Antibody Fv variants against ferrous iron transport protein A

Target, ferrous iron transport protein A from Comamonadaceae: MRIHPEPLTTPSAAESSLSDLDVGVVGVVTRLQMPDAAAERGRVARLLELGFLPGETVRVLARGPAGGEPLAVRVGDATFALRSHEAQHVRVARLGDIHR

Starting Fv, with heavy (HC) and light (LC) chains each numbered sequentially: VH: DVQLQESGPSLVKPSQTLSLTCSVTGDSITNEIWSWIRKFPGNRLEYMGYVTGDSSTGYNPSLKSRISITRDTSKNQYYLDLNSVTTEDTATYYCANMKGVYWGQGTLVTVSA VL: DIVLTQSPATLSVTPGNSVSLSCRASQSVLSLLHWYQQKSHESPRLLIKYGKKTLSGIPSRFSGSGSGTDFTLSINSVETEDFGMYFCQQLLNFPRTFGGGTKLEIK

All structures and outcomes here were computed, and none was confirmed by experiment.

The first variant changed HC T to A at position 30 (CDR-H1) and LC F to Q at position 94 (CDR-L3). The old residues grazed target L95 and R31, respectively. It was predicted to bind worse than the starting design, which remained the incumbent. HC A30 stayed peripheral, LC Q94 made no steady contact, and LC R96 gained a hydrogen bond to the target T30 backbone. These contacts did not explain the decline.

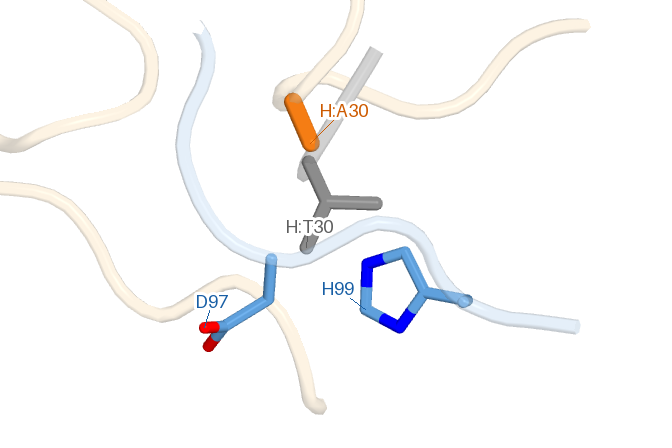
HC T to A at position 30 near target D97 and H99, with the old side chain gray, the new one orange and target residues blue. Only one of the repeated predictions is pictured each time, with dashes for its possible hydrogen bonds; some don't hold up in repeat predictions, and the text doesn't count them.

Next came LC L to F at position 30 (CDR-L1), where the leucine rested against target L48. This substitution was predicted to strengthen binding and gave a new incumbent. The ring reached target M34, V44 and A45 as well as L48, probably covering more of this nonpolar, largely helical patch. HC Y79 lost contact with target H4.

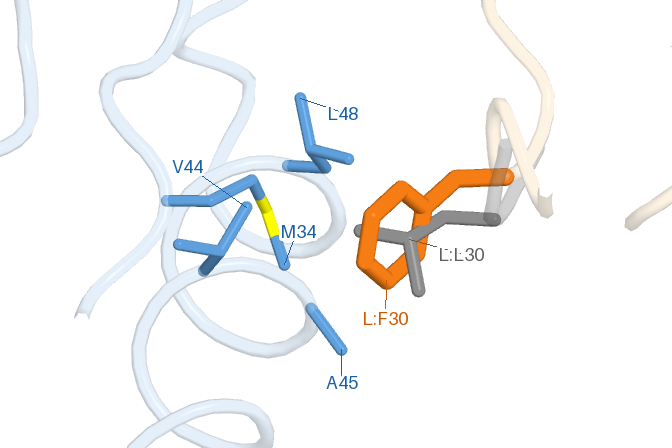
LC L to F at position 30, with target M34, V44, A45 and L48.

LC F to I at position 30 replaced that ring, alongside HC Y to F at position 50 (CDR-H2), whose tyrosine lay against target A14. The pair was predicted to bind much worse. HC F50 kept its contact, while LC I30 no longer reached target A45. Poorer coverage of the patch was a plausible cause, though the lost HC hydroxyl could also have mattered.

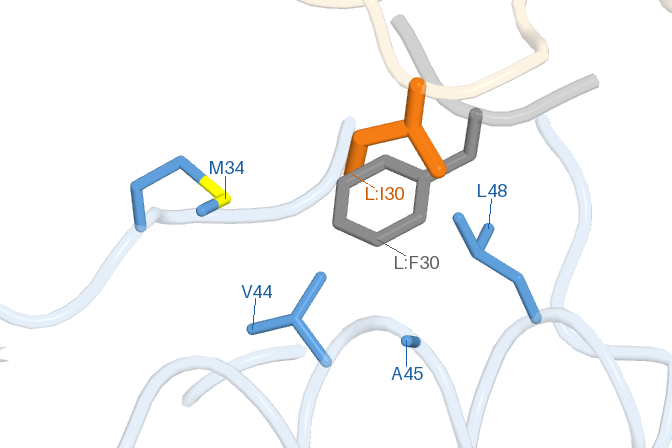
LC F to I at position 30, with target M34, V44, A45 and L48.

HC T to I at position 52 (CDR-H2) altered a residue lightly touching target A14, A93 and R94. Alone, it was predicted to weaken binding sharply. The isoleucine pressed against target A93, but the pose shifted, separating HC Y50 from target A14 and LC L91 from target P54. The larger side chain may have fitted only at the expense of other contacts.

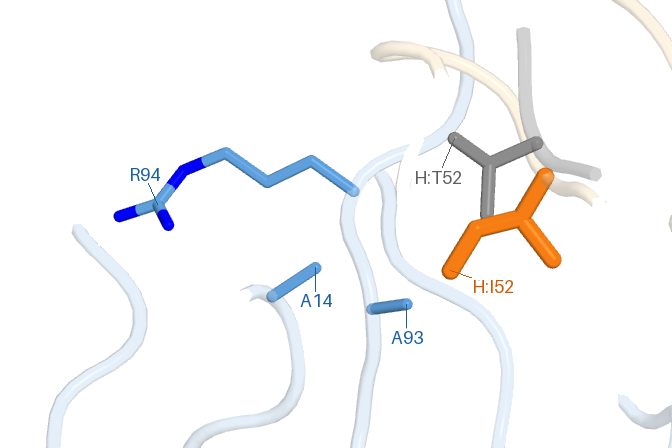
HC T to I at position 52, with target A14, A93 and R94.

Another variant combined HC G to I at position 58 (CDR-H2) with LC L to V at position 91 (CDR-L3). The glycine skimmed target A14 and the leucine sat against target P54. Predicted to bind better, it became the incumbent. HC I58 met target A14 and E15, LC V91 retained target P54, and HC Y50 traded target A14 for T30. The isoleucine may have filled empty space, but neither substitution was tested alone.

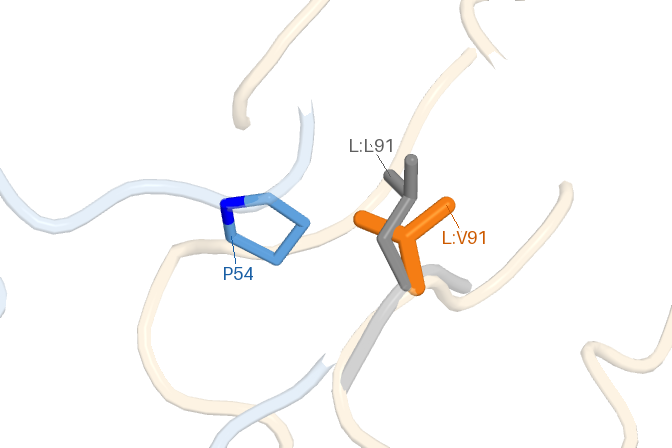
LC L to V at position 91, with target P54.

HC Y to F at position 50 returned, with HC D to F at position 54 (CDR-H2) and LC S to A at position 28 (CDR-L1). The tyrosine contacted target T30, the aspartate brushed target R94 and G96, and the serine brushed target R41. Predicted binding was about unchanged, so the incumbent stayed. HC F50 kept target T30, HC F54 lay against target R94, and LC A28 had no lasting contact. The hydroxyl of HC Y50 looked dispensable here, pointing toward the LC substitution as the cause of the earlier drop.

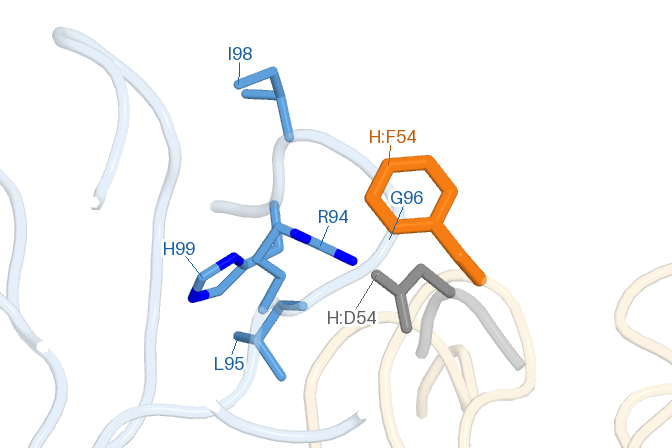
HC D to F at position 54, with target R94, L95, G96, I98 and H99.

The following variant carried HC G to N at position 53 (CDR-H2), LC Y to H at position 50 (CDR-L2) and LC R to Y at position 96 (CDR-L3). The glycine grazed target R94 and G96, and the arginine grazed target T30 and P54. The tyrosine leaned on target L53 and hydrogen-bonded to the P54 backbone. The variant was predicted to bind far worse and had no reliable pose. The shorter histidine might have missed that hydrogen bond, but the cause was not isolated.

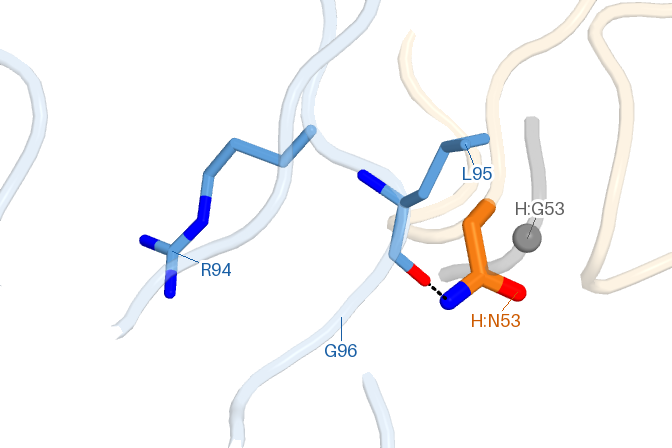
HC G to N at position 53, with target R94, L95 and G96.

HC T to W at position 30 was paired with HC M to A at position 98 (CDR-H3). The threonine skirted target L95 and G96, while the methionine rested on target T30. Together they were predicted to weaken binding greatly. Neither new residue held a contact, and the pose moved. HC D54 gained contact with target R94, but HC I58 left target A14 and LC N93 lost its hydrogen bond to target R31. Removing the methionine may have cost the pose some support.

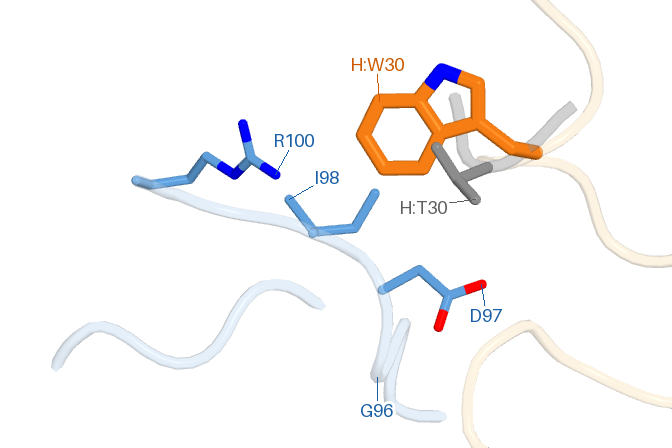
HC T to W at position 30, with target G96, D97, I98 and R100.

HC M to K at position 98 replaced the same methionine, together with LC S to W at position 28, at the fringe near target R41. This variant was predicted to bind much worse, and its placement was uncertain. An added charge near target T30 or the bulky tryptophan could have been responsible.

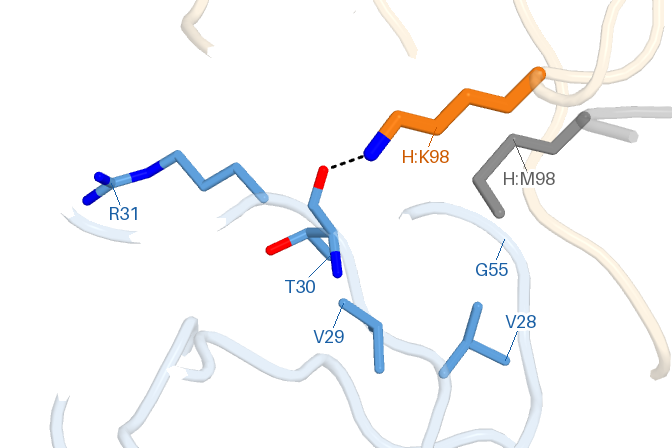
HC M to K at position 98, with target V28, V29, T30, R31 and G55.

HC I to F at position 33 (CDR-H1) enlarged a side chain that contacted target V28. The variant was predicted to bind about as well as the incumbent and was not kept. The ring additionally reached target A93, R94 and L95. The pose shifted, giving HC D81 a salt bridge to target R2 and parting HC I58 from target E15, so gains and losses may have cancelled.

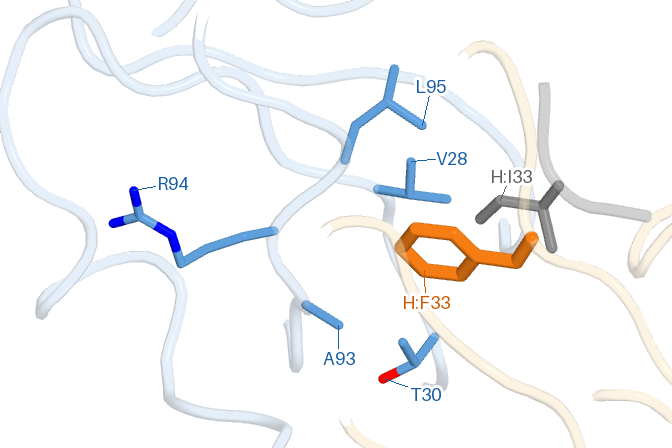
HC I to F at position 33, with target V28, T30, A93, R94 and L95.

HC T to Y at position 30 revisited the threonine bordering target L95 and G96. Predicted binding hardly changed, and the incumbent stood. The tyrosine only grazed target L95, suggesting that this position offered little surface to bury.

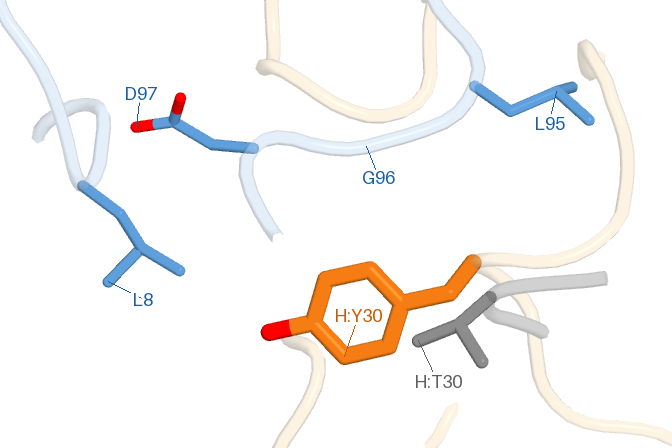
HC T to Y at position 30, with target L8, L95, G96 and D97.

HC I to F at position 33, beside target V28, was then joined by LC L to V at position 33 (CDR-L1) and LC N to D at position 93 (CDR-L3). The leucine had no steady target contact, and the asparagine hydrogen-bonded to target R31. The combination was predicted to strengthen binding and became the incumbent. LC D93 formed a salt bridge with target R31, HC F33 again spanned target V28 and A93 to L95, and LC V33 stayed off the interface. HC D54 gained contact with target R94, while HC I58 lost target E15. Since the phenylalanine alone had been neutral, the charge pair was a likely contributor, though not an isolated one.

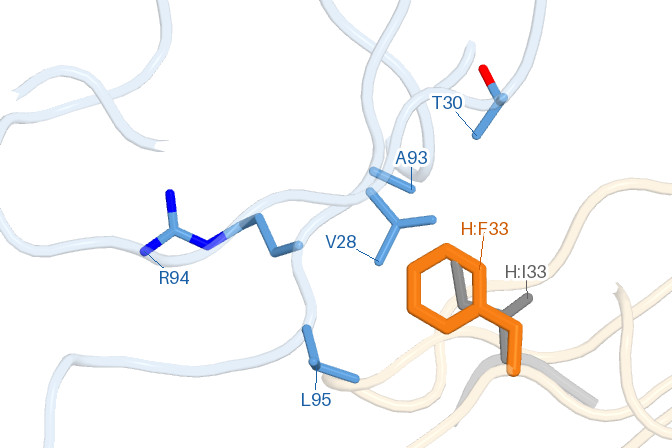
HC I to F at position 33, with target V28, T30, A93, R94 and L95.

Next were HC F to Y at position 33, HC G to A at position 53 and LC D to A at position 93. These replaced the ring by target V28, a glycine hydrogen-bonded backbone to backbone with target R94, and the partner of target R31. The variant was predicted to bind far worse, with no dependable pose. Alanine could not keep the salt bridge, and the added hydroxyl or methyl may have crowded the target strands.

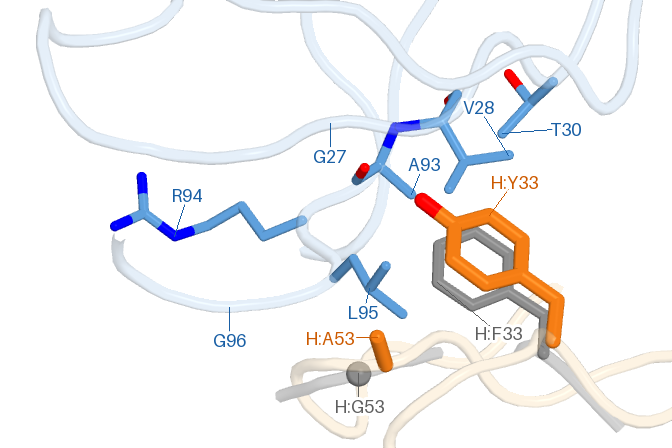
HC F to Y at position 33 and G to A at position 53, laid onto the incumbent's pose near target V28, A93, R94 and L95.

HC D to W at position 54, against target R94, came with LC Y to M at position 50, at target L53 and P54. They were predicted to weaken binding severely and left the pose unresolved. Methionine lacked the tyrosine's hydrogen-bonding hydroxyl. An aromatic had been tolerated at HC 54, making the LC change the likelier cause, although tryptophan might have been too large.

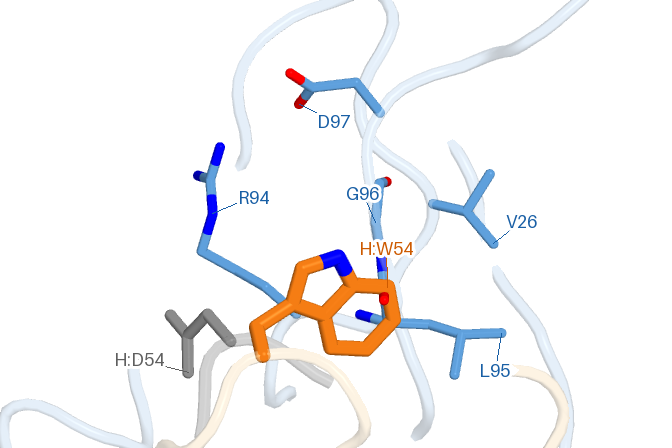
HC D to W at position 54, laid onto the incumbent's pose near target V26, R94, L95, G96 and D97.

An HC-only variant changed T to L at position 30, T to I at position 52 and S to K at position 56 (CDR-H2). The old residues grazed target L95, contacted target A93 and contacted target A14, respectively. It was predicted to bind worse. HC L30 remained marginal, HC I52 met target A14 and A93, HC K56 kept target A14, and HC D54 lost target R94. The isoleucine was the main suspect, given its earlier result alone.

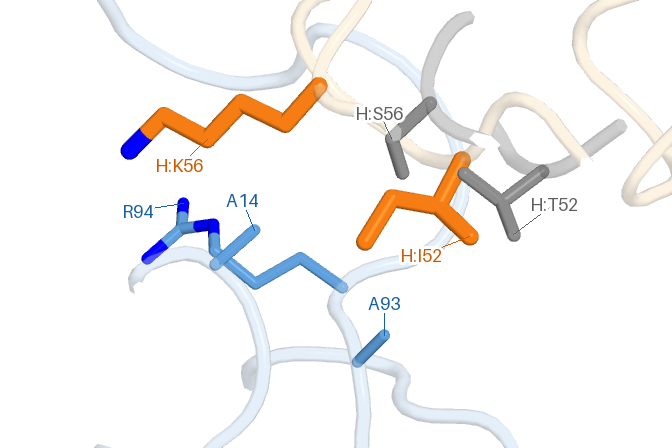
HC T to I at position 52 and S to K at position 56, with target A14, A93 and R94.

HC S to G at position 56 removed the side chain beside target A14. Predicted binding stayed level, and the substitution was not kept. The glycine made only slight contact, so the serine probably contributed little. HC D54 moved from target R94 to D97, gaining a backbone hydrogen bond but approaching a like charge.

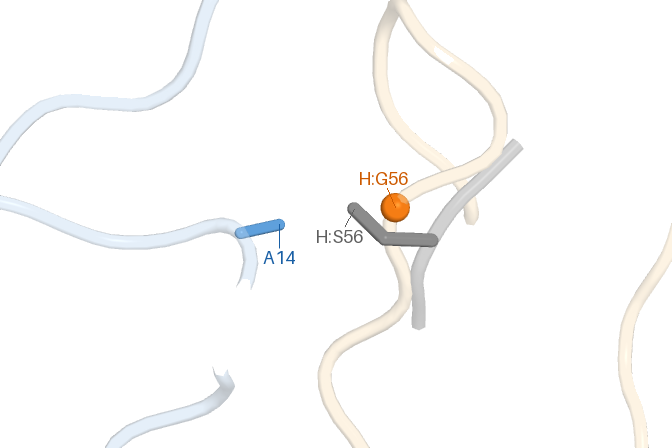
HC S to G at position 56, with target A14.

HC F to Y at position 33 was also tried with HC Y to I at position 50 and LC Y to K at position 50. The old rings lay against target V28 and A93 to L95, target T30, and target L53 and P54, respectively. The variant was predicted to bind much worse and could not be placed reliably. Losing the LC tyrosine was again a possible cause, but either HC change could have contributed.

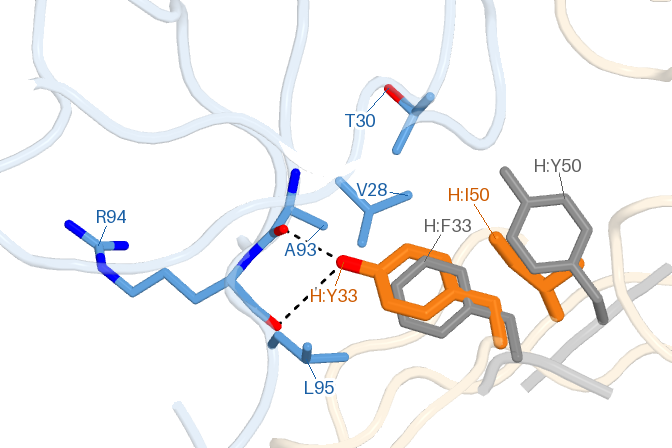
HC F to Y at position 33 and Y to I at position 50, with target V28, T30, A93, R94 and L95.

The best design carried HC F33 and I58 with LC F30, V33, V91 and D93. It was predicted to bind far better than the start, with a confidently modelled interface.

Final Fv: VH: DVQLQESGPSLVKPSQTLSLTCSVTGDSITNEFWSWIRKFPGNRLEYMGYVTGDSSTIYNPSLKSRISITRDTSKNQYYLDLNSVTTEDTATYYCANMKGVYWGQGTLVTVSA VL: DIVLTQSPATLSVTPGNSVSLSCRASQSVFSLVHWYQQKSHESPRLLIKYGKKTLSGIPSRFSGSGSGTDFTLSINSVETEDFGMYFCQQVLDFPRTFGGGTKLEIK

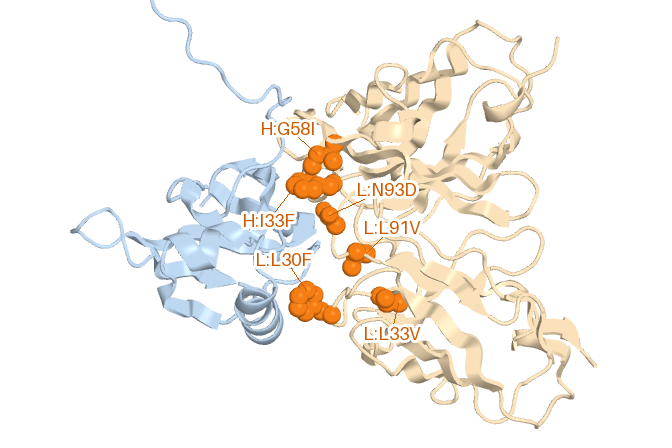
The whole final complex, with the target pale blue, the binder pale orange and side chains that differ from the start as orange spheres.

The predictions most clearly favored phenylalanine at LC 30, covering target M34, V44, A45 and L48. Nearby, LC L32, V91 and Y50 gathered around target P54, with the tyrosine bonding to its backbone. In combinations, they favored an acid at LC 93 opposite target R31, isoleucine at HC 58 against target A14, and phenylalanine at HC 33 across target V28 and A93 to L95. Small residues suited HC 52 and 53, where threonine met target A93 and glycine bonded to the R94 backbone. HC 30 and 56 offered no evident gain.

The clearest substitution to avoid was isoleucine at HC 52. Every variant that replaced LC Y50, HC G53 or HC M98, or put tyrosine at HC 33, was also predicted to bind far worse, although each of those changes came with others.